The site on the CDI immunity protein domain-containing protein from Enterobacterales posed a problem of mixed chemistry. Aromatic rings sat in loops among serines and acidic residues, with lysines and arginines also bordering the site, so a binder had to cover nonpolar surface while accommodating charges of both signs. An 86-residue minibinder met this surface mainly with its third strand and second helix. All structures and outcomes here came from computation, and no affinity was measured.

Target sequence: MKFYDLYGFNGVSIFKAKSKVEEKLNFSFEERDSSYQGGIYYKFGDKESECFILKGNIDPFDGEPVEQMFSGYSVLLYVDMTSRSEEIKSLLSTKFDLLRHELFD

Starting binder: GPKETVVRLVTSEKQILEAAELIKELIEESGKPVLITIIFRDSKGNTPIQRSHISAEPTEQDFEDFVDHAKSVLKISGGEIELIVQ

The predicted pose of the binder on its target:
Amino acid sequence: MKFYDLYGFNGVSIFKAKSKVEEKLNFSFEERDSSYQGGIYYKFGDKESECFILKGNIDPFDGEPVEQMFSGYSVLLYVDMTSRSEEIKSLLSTKFDLLRHELFD
Amino acid sequence: GPKETVVRLVTSEKQILEAAELIKELIEESGKPVLITIIFRDSKGNTPIQRSHISAEPTEQDFEDFVDHAKSVLKISGGEIELIVQ
């Protein structure tokens, strides 16, 4: 069973959020840069497996939220294709809010 | 100037790649700097899952990121891609 989870972080920079995720989940992000993802963003994992994407919630082109339903969060963490949602939630719950938890079947 | 909106139903990887090609065509046809707003809407009629932009001088990374993101979103629900050219 694979899930697509979205977490939000409020009131912090993406660099501070990156460090916190790396500490909690014990891996190192790769820094990337594309206008599609809003500039600098962070990725860990393959396209065909569990993948973490950390990015800002404010689109630099127009100032609008990337996730319009969750405009109160400054940073978003996407956890794609995970089979360990409960473990990740337990590790992140003190700092990140779980915003979306969707089963892909 | 007036906005141009293009909507495509996207339920497969083939249609995702066709949307990527459409974005390239829209940028090339403009002949000027444009911004393409990309909005995913799921097939259940919910609010947009995520929105992003591609600008007039996109890199290969921008399109790779678009395709990867679209595959992820549409695996969950299928749906529509709305392209707004400004």
């Amino acid at each position: 069973m694979k899930f697509y989870d979205l977490y939000g972080f409020n009131g912090v920079s993406i660099f501070k959020a990156k460090s916190k995720v790396e500490e909690k989940l014990n891996f190192s992000f790769e820094e990337r840069d594309s206008s599609y993802q809003g500039g600098i963003y962070y990725k860990f994992g393959d396209k065909e497996s569990e993948c973490f994407i950390l990015k800002g919630n404010i689109d630099p082109f127009d100032g609008e939220p990337v996730e319009q339903m969750f405009s109160g969060y400054s940073v978003l963490l996407y956890v794609d294709m995970t089979s360990r949602s409960e473990e990740i939630k337990s590790l992140l719950s003190t700092k990140f809010d779980l915003l979306r938890h969707e089963l892909f079947d | 100037g007036p906005k141009e909106t293009v909507v495509r139903l996207v339920t497969s990887e083939k249609q995702i790649l066709e949307a990527a090609e459409l974005i390239k065509e829209l940028i090339e046809e403009s002949g000027k700097p444009v911004l393409i707003t990309i909005i995913f809407r799921d097939s259940k009629g919910n609010t947009p899952i995520q929105r992003s932009h591609i600008s007039a001088e996109p890199t290969e990374q921008d399109f790779e990121d678009f395709v990867d993101h679209a595959k992820s979103v549409l695996k969950i629900s299928g749906g529509e891609i709305e392209l707004i050219v400004q």

Each design carried one substitution in the parent, meaning the best design up to that point.

For the binder carrying p.Arg51Lys, predicted association was disfavored relative to the parent. On the third strand, binder Arg51 had formed a salt bridge with target Asp62 and lain against target Gln68. Lysine kept the charge but gave no reliable binding arrangement, suggesting that arginine's reach or its broad guanidinium group mattered.

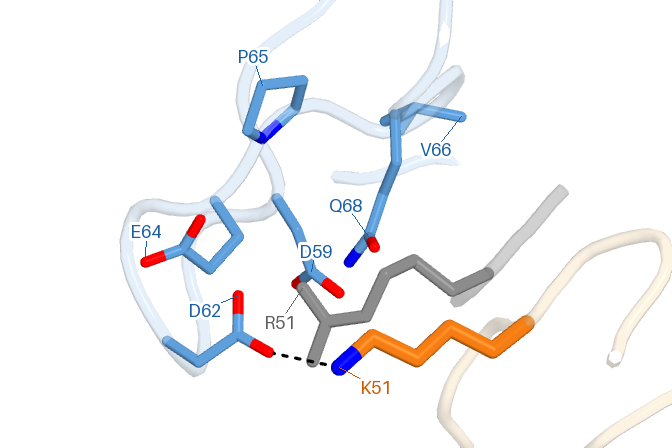
The p.Arg51Lys site, with the old side chain in gray, the new one in orange and target residues, including Asp62 and Gln68, in blue. Only one of the repeated predictions is pictured each time, with dashes for its possible hydrogen bonds; the text follows the consensus of the predictions, so the two can differ.

In this binder, p.Gln61Phe reduced predicted binding. Binder Gln61, on the second helix, had only grazed target Arg32, Asp33, Ser34 and Tyr41. The variant could not be placed with confidence. A bulky ring may have suited this polar edge poorly, though such faint contacts explained little.

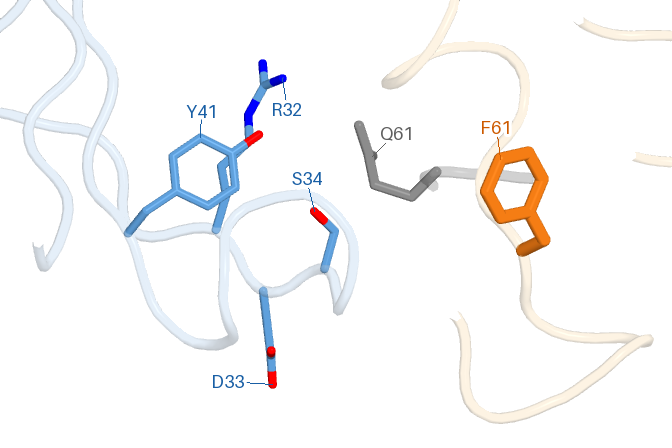
The p.Gln61Phe variant laid onto the parent's pose, beside target Arg32, Asp33, Ser34 and Tyr41.

The p.Arg51Phe variant was expected to bind far less tightly than the parent, and its position on the target was uncertain. Phenylalanine could not replace the salt bridge to target Asp62. The larger penalty than with lysine suggested that positive charge was useful beside this acidic loop.

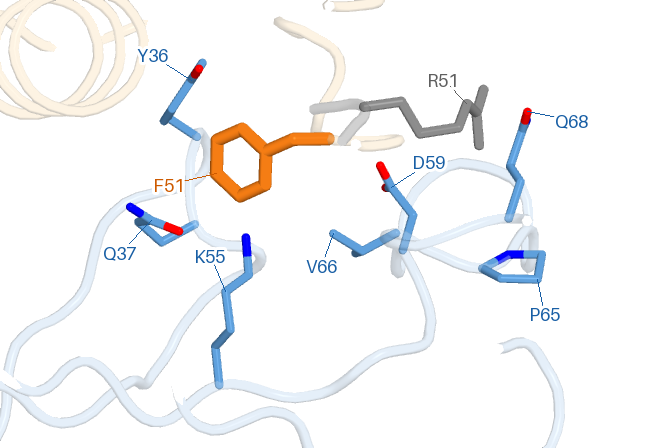
The p.Arg51Phe variant laid onto the parent's pose, near target Asp59, Val66 and Gln68.

In the p.Asp68Leu variant, the modelled interaction was weakened. Binder Asp68, on the second helix, had rested against target Lys47 and formed a salt bridge with it. No dependable complex emerged with leucine, which is similarly branched but uncharged, so the missing ion pair was the likely cost.

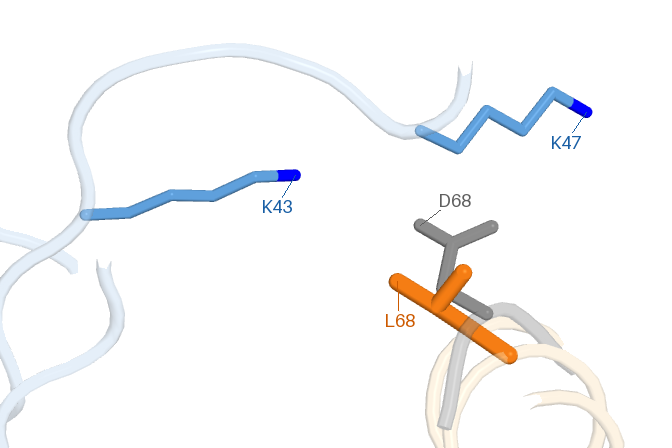
The p.Asp68Leu site with target Lys43 and Lys47.

Once p.Glu64Lys was made, the predicted interaction was undermined. Binder Glu64, a helical turn from Asp68, had also paired with target Lys47. The variant's contacts were unresolved, but reversing the charge probably turned an attraction into a repulsion.

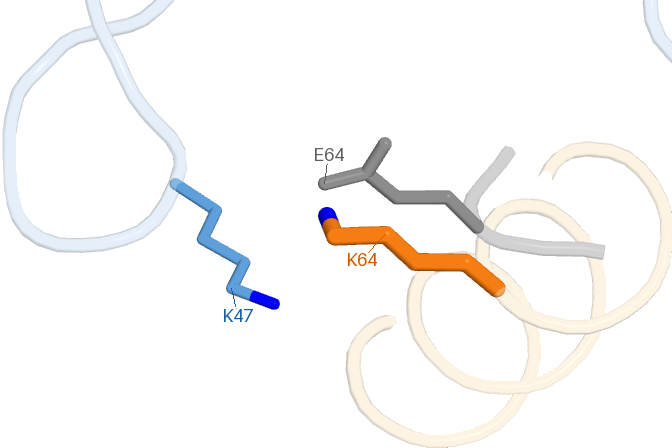
The p.Glu64Lys site with target Lys47.

For the binder carrying p.Phe66Glu, computed association was strongly disfavored relative to the parent. Phe66, on the second helix, had been among the binder side chains surrounding target Tyr36. Glutamate yielded no convincing complex, plausibly because it put a charge where the tyrosine ring had met a nonpolar surface.

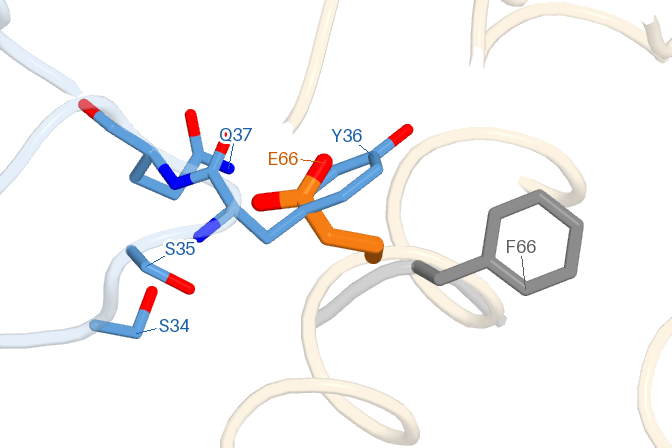
The p.Phe66Glu variant laid onto the parent's pose, beside target Ser34 through Gln37.

In this binder, p.Ser52Gly left predicted binding about the same. Binder Ser52, on the third strand, had touched target Tyr36 and hydrogen-bonded to its backbone, whereas glycine hardly reached it. Binder Asp62 also lost its bonds to the backbone of target Ser35 and Tyr36, and binder Asp65 lost contact with target Gln37. The contacts did not explain why these losses were tolerated. The parent kept serine.

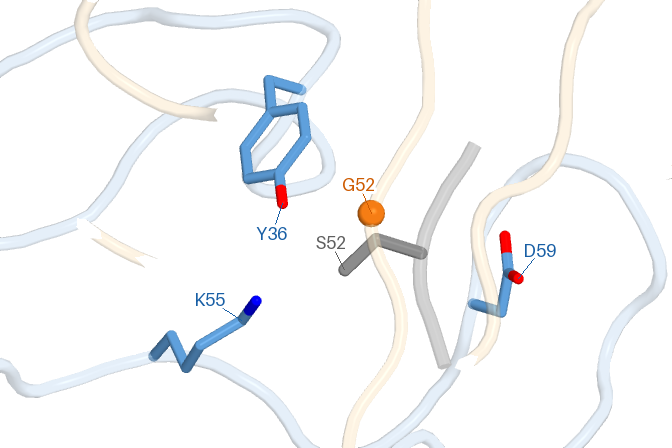
The p.Ser52Gly site with target Tyr36, Lys55 and Asp59.

The p.Asp62Trp variant was expected to bind much less tightly than the parent. From the second helix, binder Asp62 had hydrogen-bonded to the side chain of target Ser35 and the backbone of target Ser35 and Tyr36. No trustworthy placement was found with tryptophan, whose large ring could not accept those bonds and may have crowded the loop.

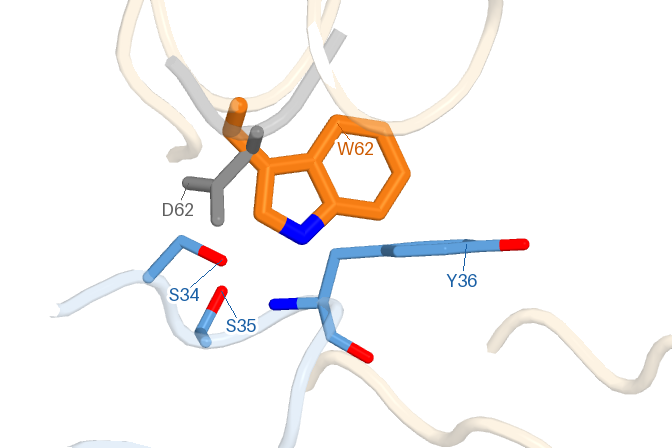
The p.Asp62Trp variant laid onto the parent's pose, beside target Ser34, Ser35 and Tyr36.

In the p.His53Leu variant, the modelled interaction was greatly weakened. Binder His53, on the third strand, had lain against target Asp59 and Phe61 and hydrogen-bonded to the aspartate. Leucine left the binding geometry in doubt. This spot appeared to favor a polar ring able to serve both an acidic and an aromatic neighbor.

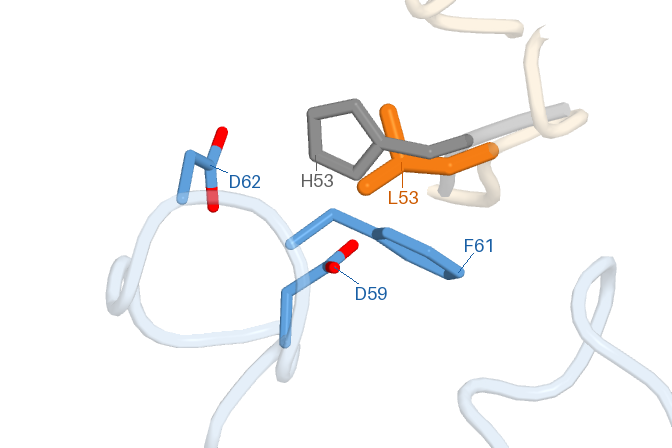
The p.His53Leu site with target Asp59, Phe61 and Asp62.

Once p.Gly78Pro was made, the predicted interaction was strengthened, and this design became the parent. Neither residue at this binder loop position made steady contact with the target. Elsewhere, binder Lys71 approached the like-charged target Lys47, binder Asp68 lost its packing against that lysine, and binder Ser72 lost its hydrogen bond to target Asp80. These shifts did not explain the gain, although proline may have stiffened the loop.

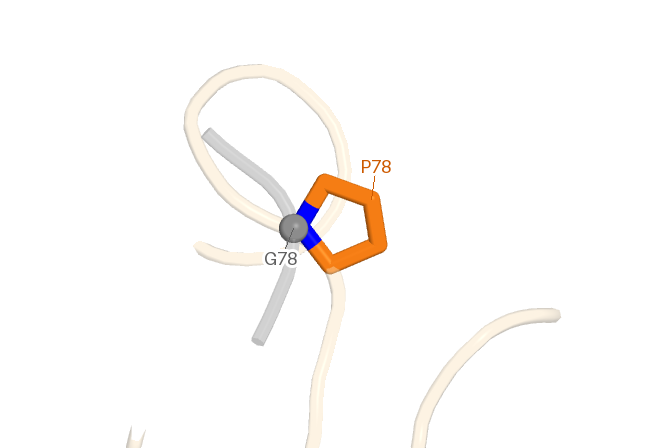
The p.Gly78Pro site, with no target residue near enough to be drawn.

For the binder carrying p.Arg51Asp, predicted association was heavily disfavored relative to the new parent. Binder Arg51 had paired with target Asp62, touched target Gln68 and shared a backbone hydrogen bond with target Val66. Aspartate merely brushed target Asp59. Repulsion by the acidic loop was a reasonable inference, consistent with lysine having been the least damaging replacement.

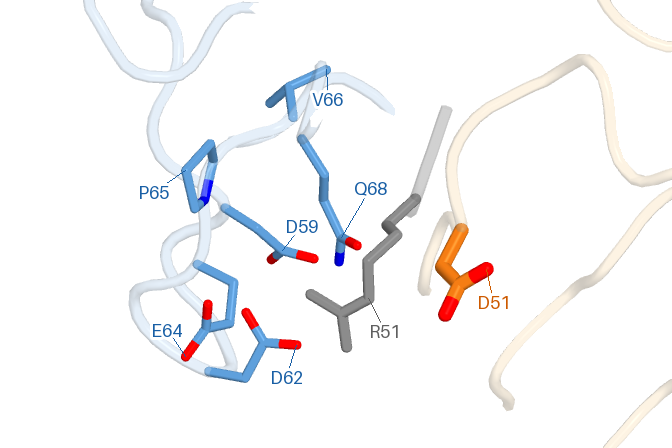
The p.Arg51Asp site with target Asp59, Asp62, Val66 and Gln68.

In this binder, p.Ser52Asp sharply reduced predicted binding. Binder Ser52 had sat against target Tyr36, and the variant had no well-defined placement. Since glycine had been tolerated, added bulk or charge beside the tyrosine was a likelier cause than loss of the hydroxyl.

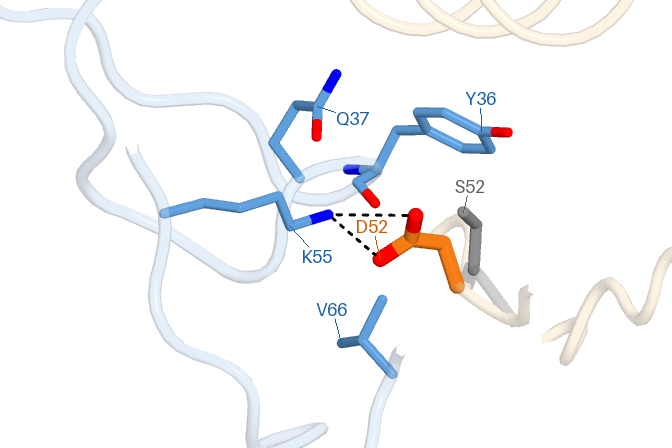
The p.Ser52Asp site with target Tyr36, Gln37, Lys55 and Val66.

The p.Ile54Thr variant was expected to bind far more weakly than the parent. Binder Ile54, on the third strand, had pressed against target Tyr36. Threonine retained the branched shape but was smaller and more polar. Its contacts could not be assigned, but it probably thinned the nonpolar cover around the ring.

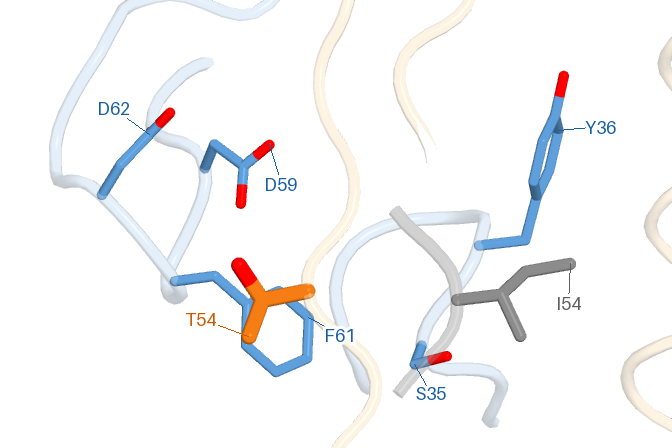
The p.Ile54Thr variant laid onto the parent's pose, near target Ser35, Tyr36 and Phe61.

In the p.Asp62Asn variant, the computed interaction was severely weakened. Binder Asp62 had nestled against target Ser34 and Ser35 while hydrogen-bonding to target Ser35 and Tyr36. Even this similarly sized amide gave no reliable complex. Together with the tryptophan result, that pointed to a need for the carboxylate, a stronger acceptor for the loop's donors.

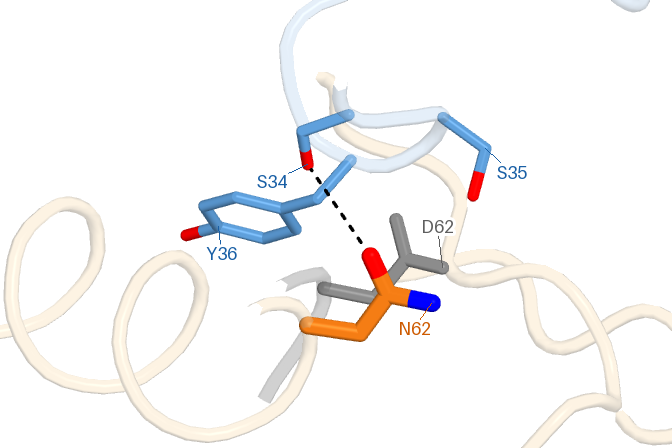
The p.Asp62Asn site with target Ser34, Ser35 and Tyr36.

Once p.Asp68His was made, the predicted interaction was undermined. In this parent, binder Asp68 had formed salt bridges with target Lys43 and Lys47. Histidine only leaned on Lys47, while binder Ser72 gained contact with target Tyr4. As with leucine, losing the negative charge seemed to be the cost.

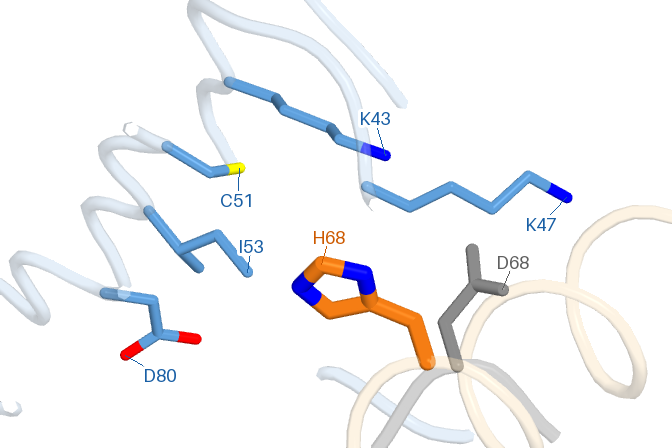
The p.Asp68His site with target Lys43, Lys47 and Asp80.

For the binder carrying p.Phe40Trp, predicted association was strongly favored, and this design became the parent. In a binder loop, Phe40 had scarcely reached target Tyr36, whereas tryptophan lay against target Arg100. A broad, electron-rich indole suits an arginine neighbor, which may have contributed.

The wider interface also shifted. Binder Pro33 met target Phe61, binder Ile36 replaced Ile38 against target Tyr36, and binder Asp42 came near the like-charged target Glu102. Binder Gln50 and Gln61 lost their packing against target Val66 and Ser34, respectively. The gain may therefore have reflected a reseating of the binder as well.

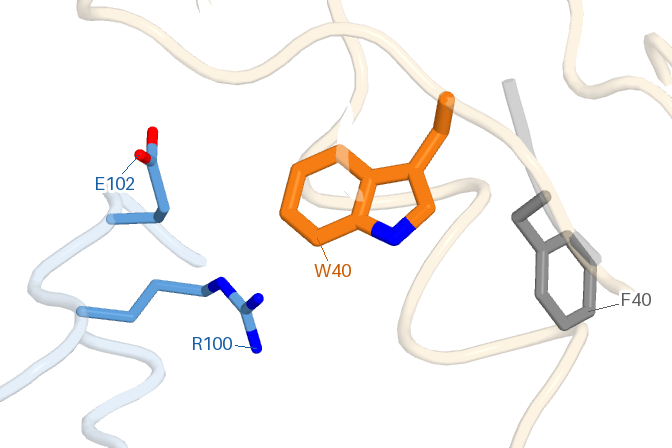
The p.Phe40Trp site with the old binder laid onto the new pose, beside target Arg100 and Glu102.

In this binder, p.Ser72Ala did not appreciably alter predicted binding. On the second helix, binder Ser72 had touched target Tyr4 and was again hydrogen-bonded to target Asp80. Alanine kept only the tyrosine contact, suggesting that the bond added little. The substitution was not carried forward.

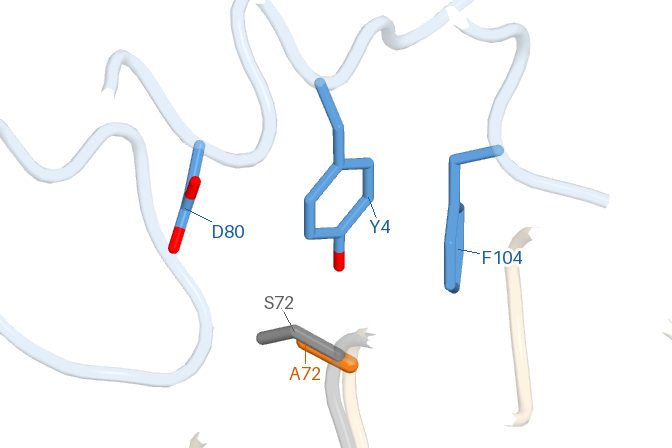
The p.Ser72Ala site with target Tyr4, Asp80 and Phe104.

The p.Leu35Lys variant was expected to bind about as well as the parent, which was retained. Binder Leu35, on the second strand, had only skimmed target Asp62. Lysine lay against that residue and formed salt bridges with it and target Asp59. However, binder Arg51 lost contact with target Glu64, and binder Ser52 lost its bond to the backbone of target Tyr36. Those losses, or the cost of stripping water from the charges, may have offset the new pairs.

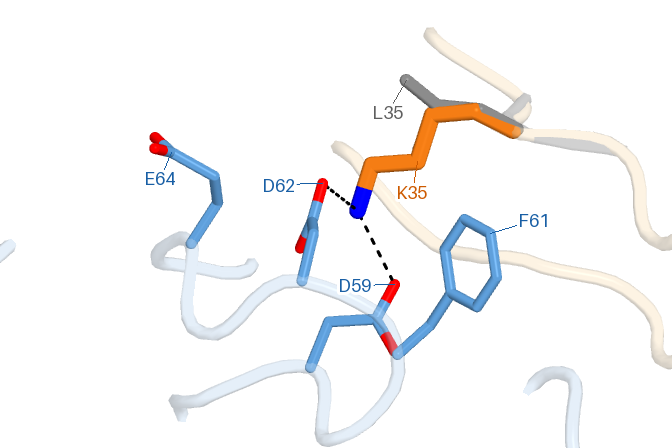
The p.Leu35Lys site with target Asp59, Phe61, Asp62 and Glu64.

In the p.Ile49Thr variant, the modelled interaction was preserved, and the parent stayed unchanged. At this position on the binder's third strand, both residues touched target Gln68 and shared a backbone hydrogen bond with it. A contact made through the main chain plausibly depended little on side-chain polarity.

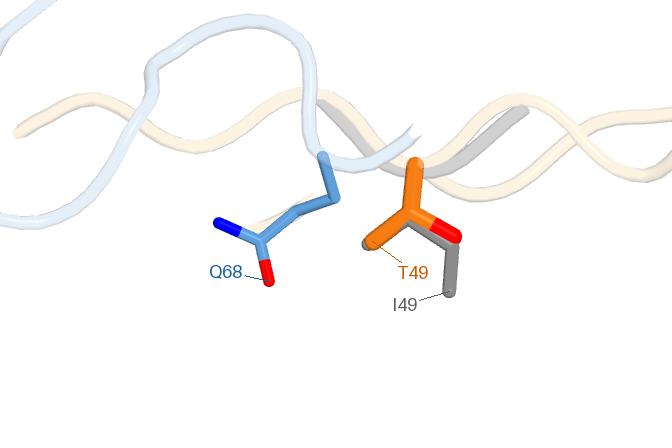
The p.Ile49Thr site with target Gln68.

The best design overall carried p.Gly78Pro and p.Phe40Trp. Its predicted binding was far better than that of the starting binder, and its interface was modelled with confidence.

Final binder: GPKETVVRLVTSEKQILEAAELIKELIEESGKPVLITIIWRDSKGNTPIQRSHISAEPTEQDFEDFVDHAKSVLKISPGEIELIVQ

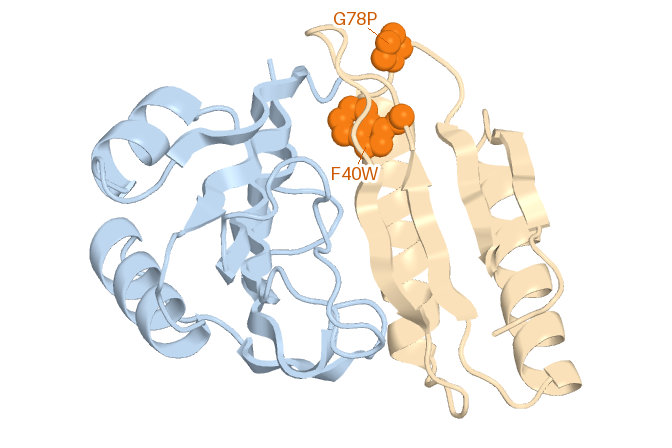
The final complex, with the target in pale blue, the binder in pale orange and the side chains introduced by p.Phe40Trp and p.Gly78Pro as orange spheres.

The predictions favored a binder that enclosed target Tyr36 with nonpolar Ile54 and Phe66, kept position 52 small and uncharged, and offered the Asp62 carboxylate to target Ser35 and the adjoining backbone. Along the target's acidic loop, they favored binder His53 beside target Asp59 and Phe61, and binder Arg51 opposite target Asp62. They also preferred acids at binder positions 64 and 68 near target Lys47, tryptophan at binder position 40 against target Arg100, and proline at binder position 78, outside the direct interface.

Binder positions 35, 49 and 72 tolerated the substitutions tried, and extra salt bridges did not guarantee a predicted gain. The changes to avoid were adding charge or polarity to the cover around target Tyr36, removing or reversing matched charges, and assuming that a similar residue could stand in for binder Arg51 or Asp62.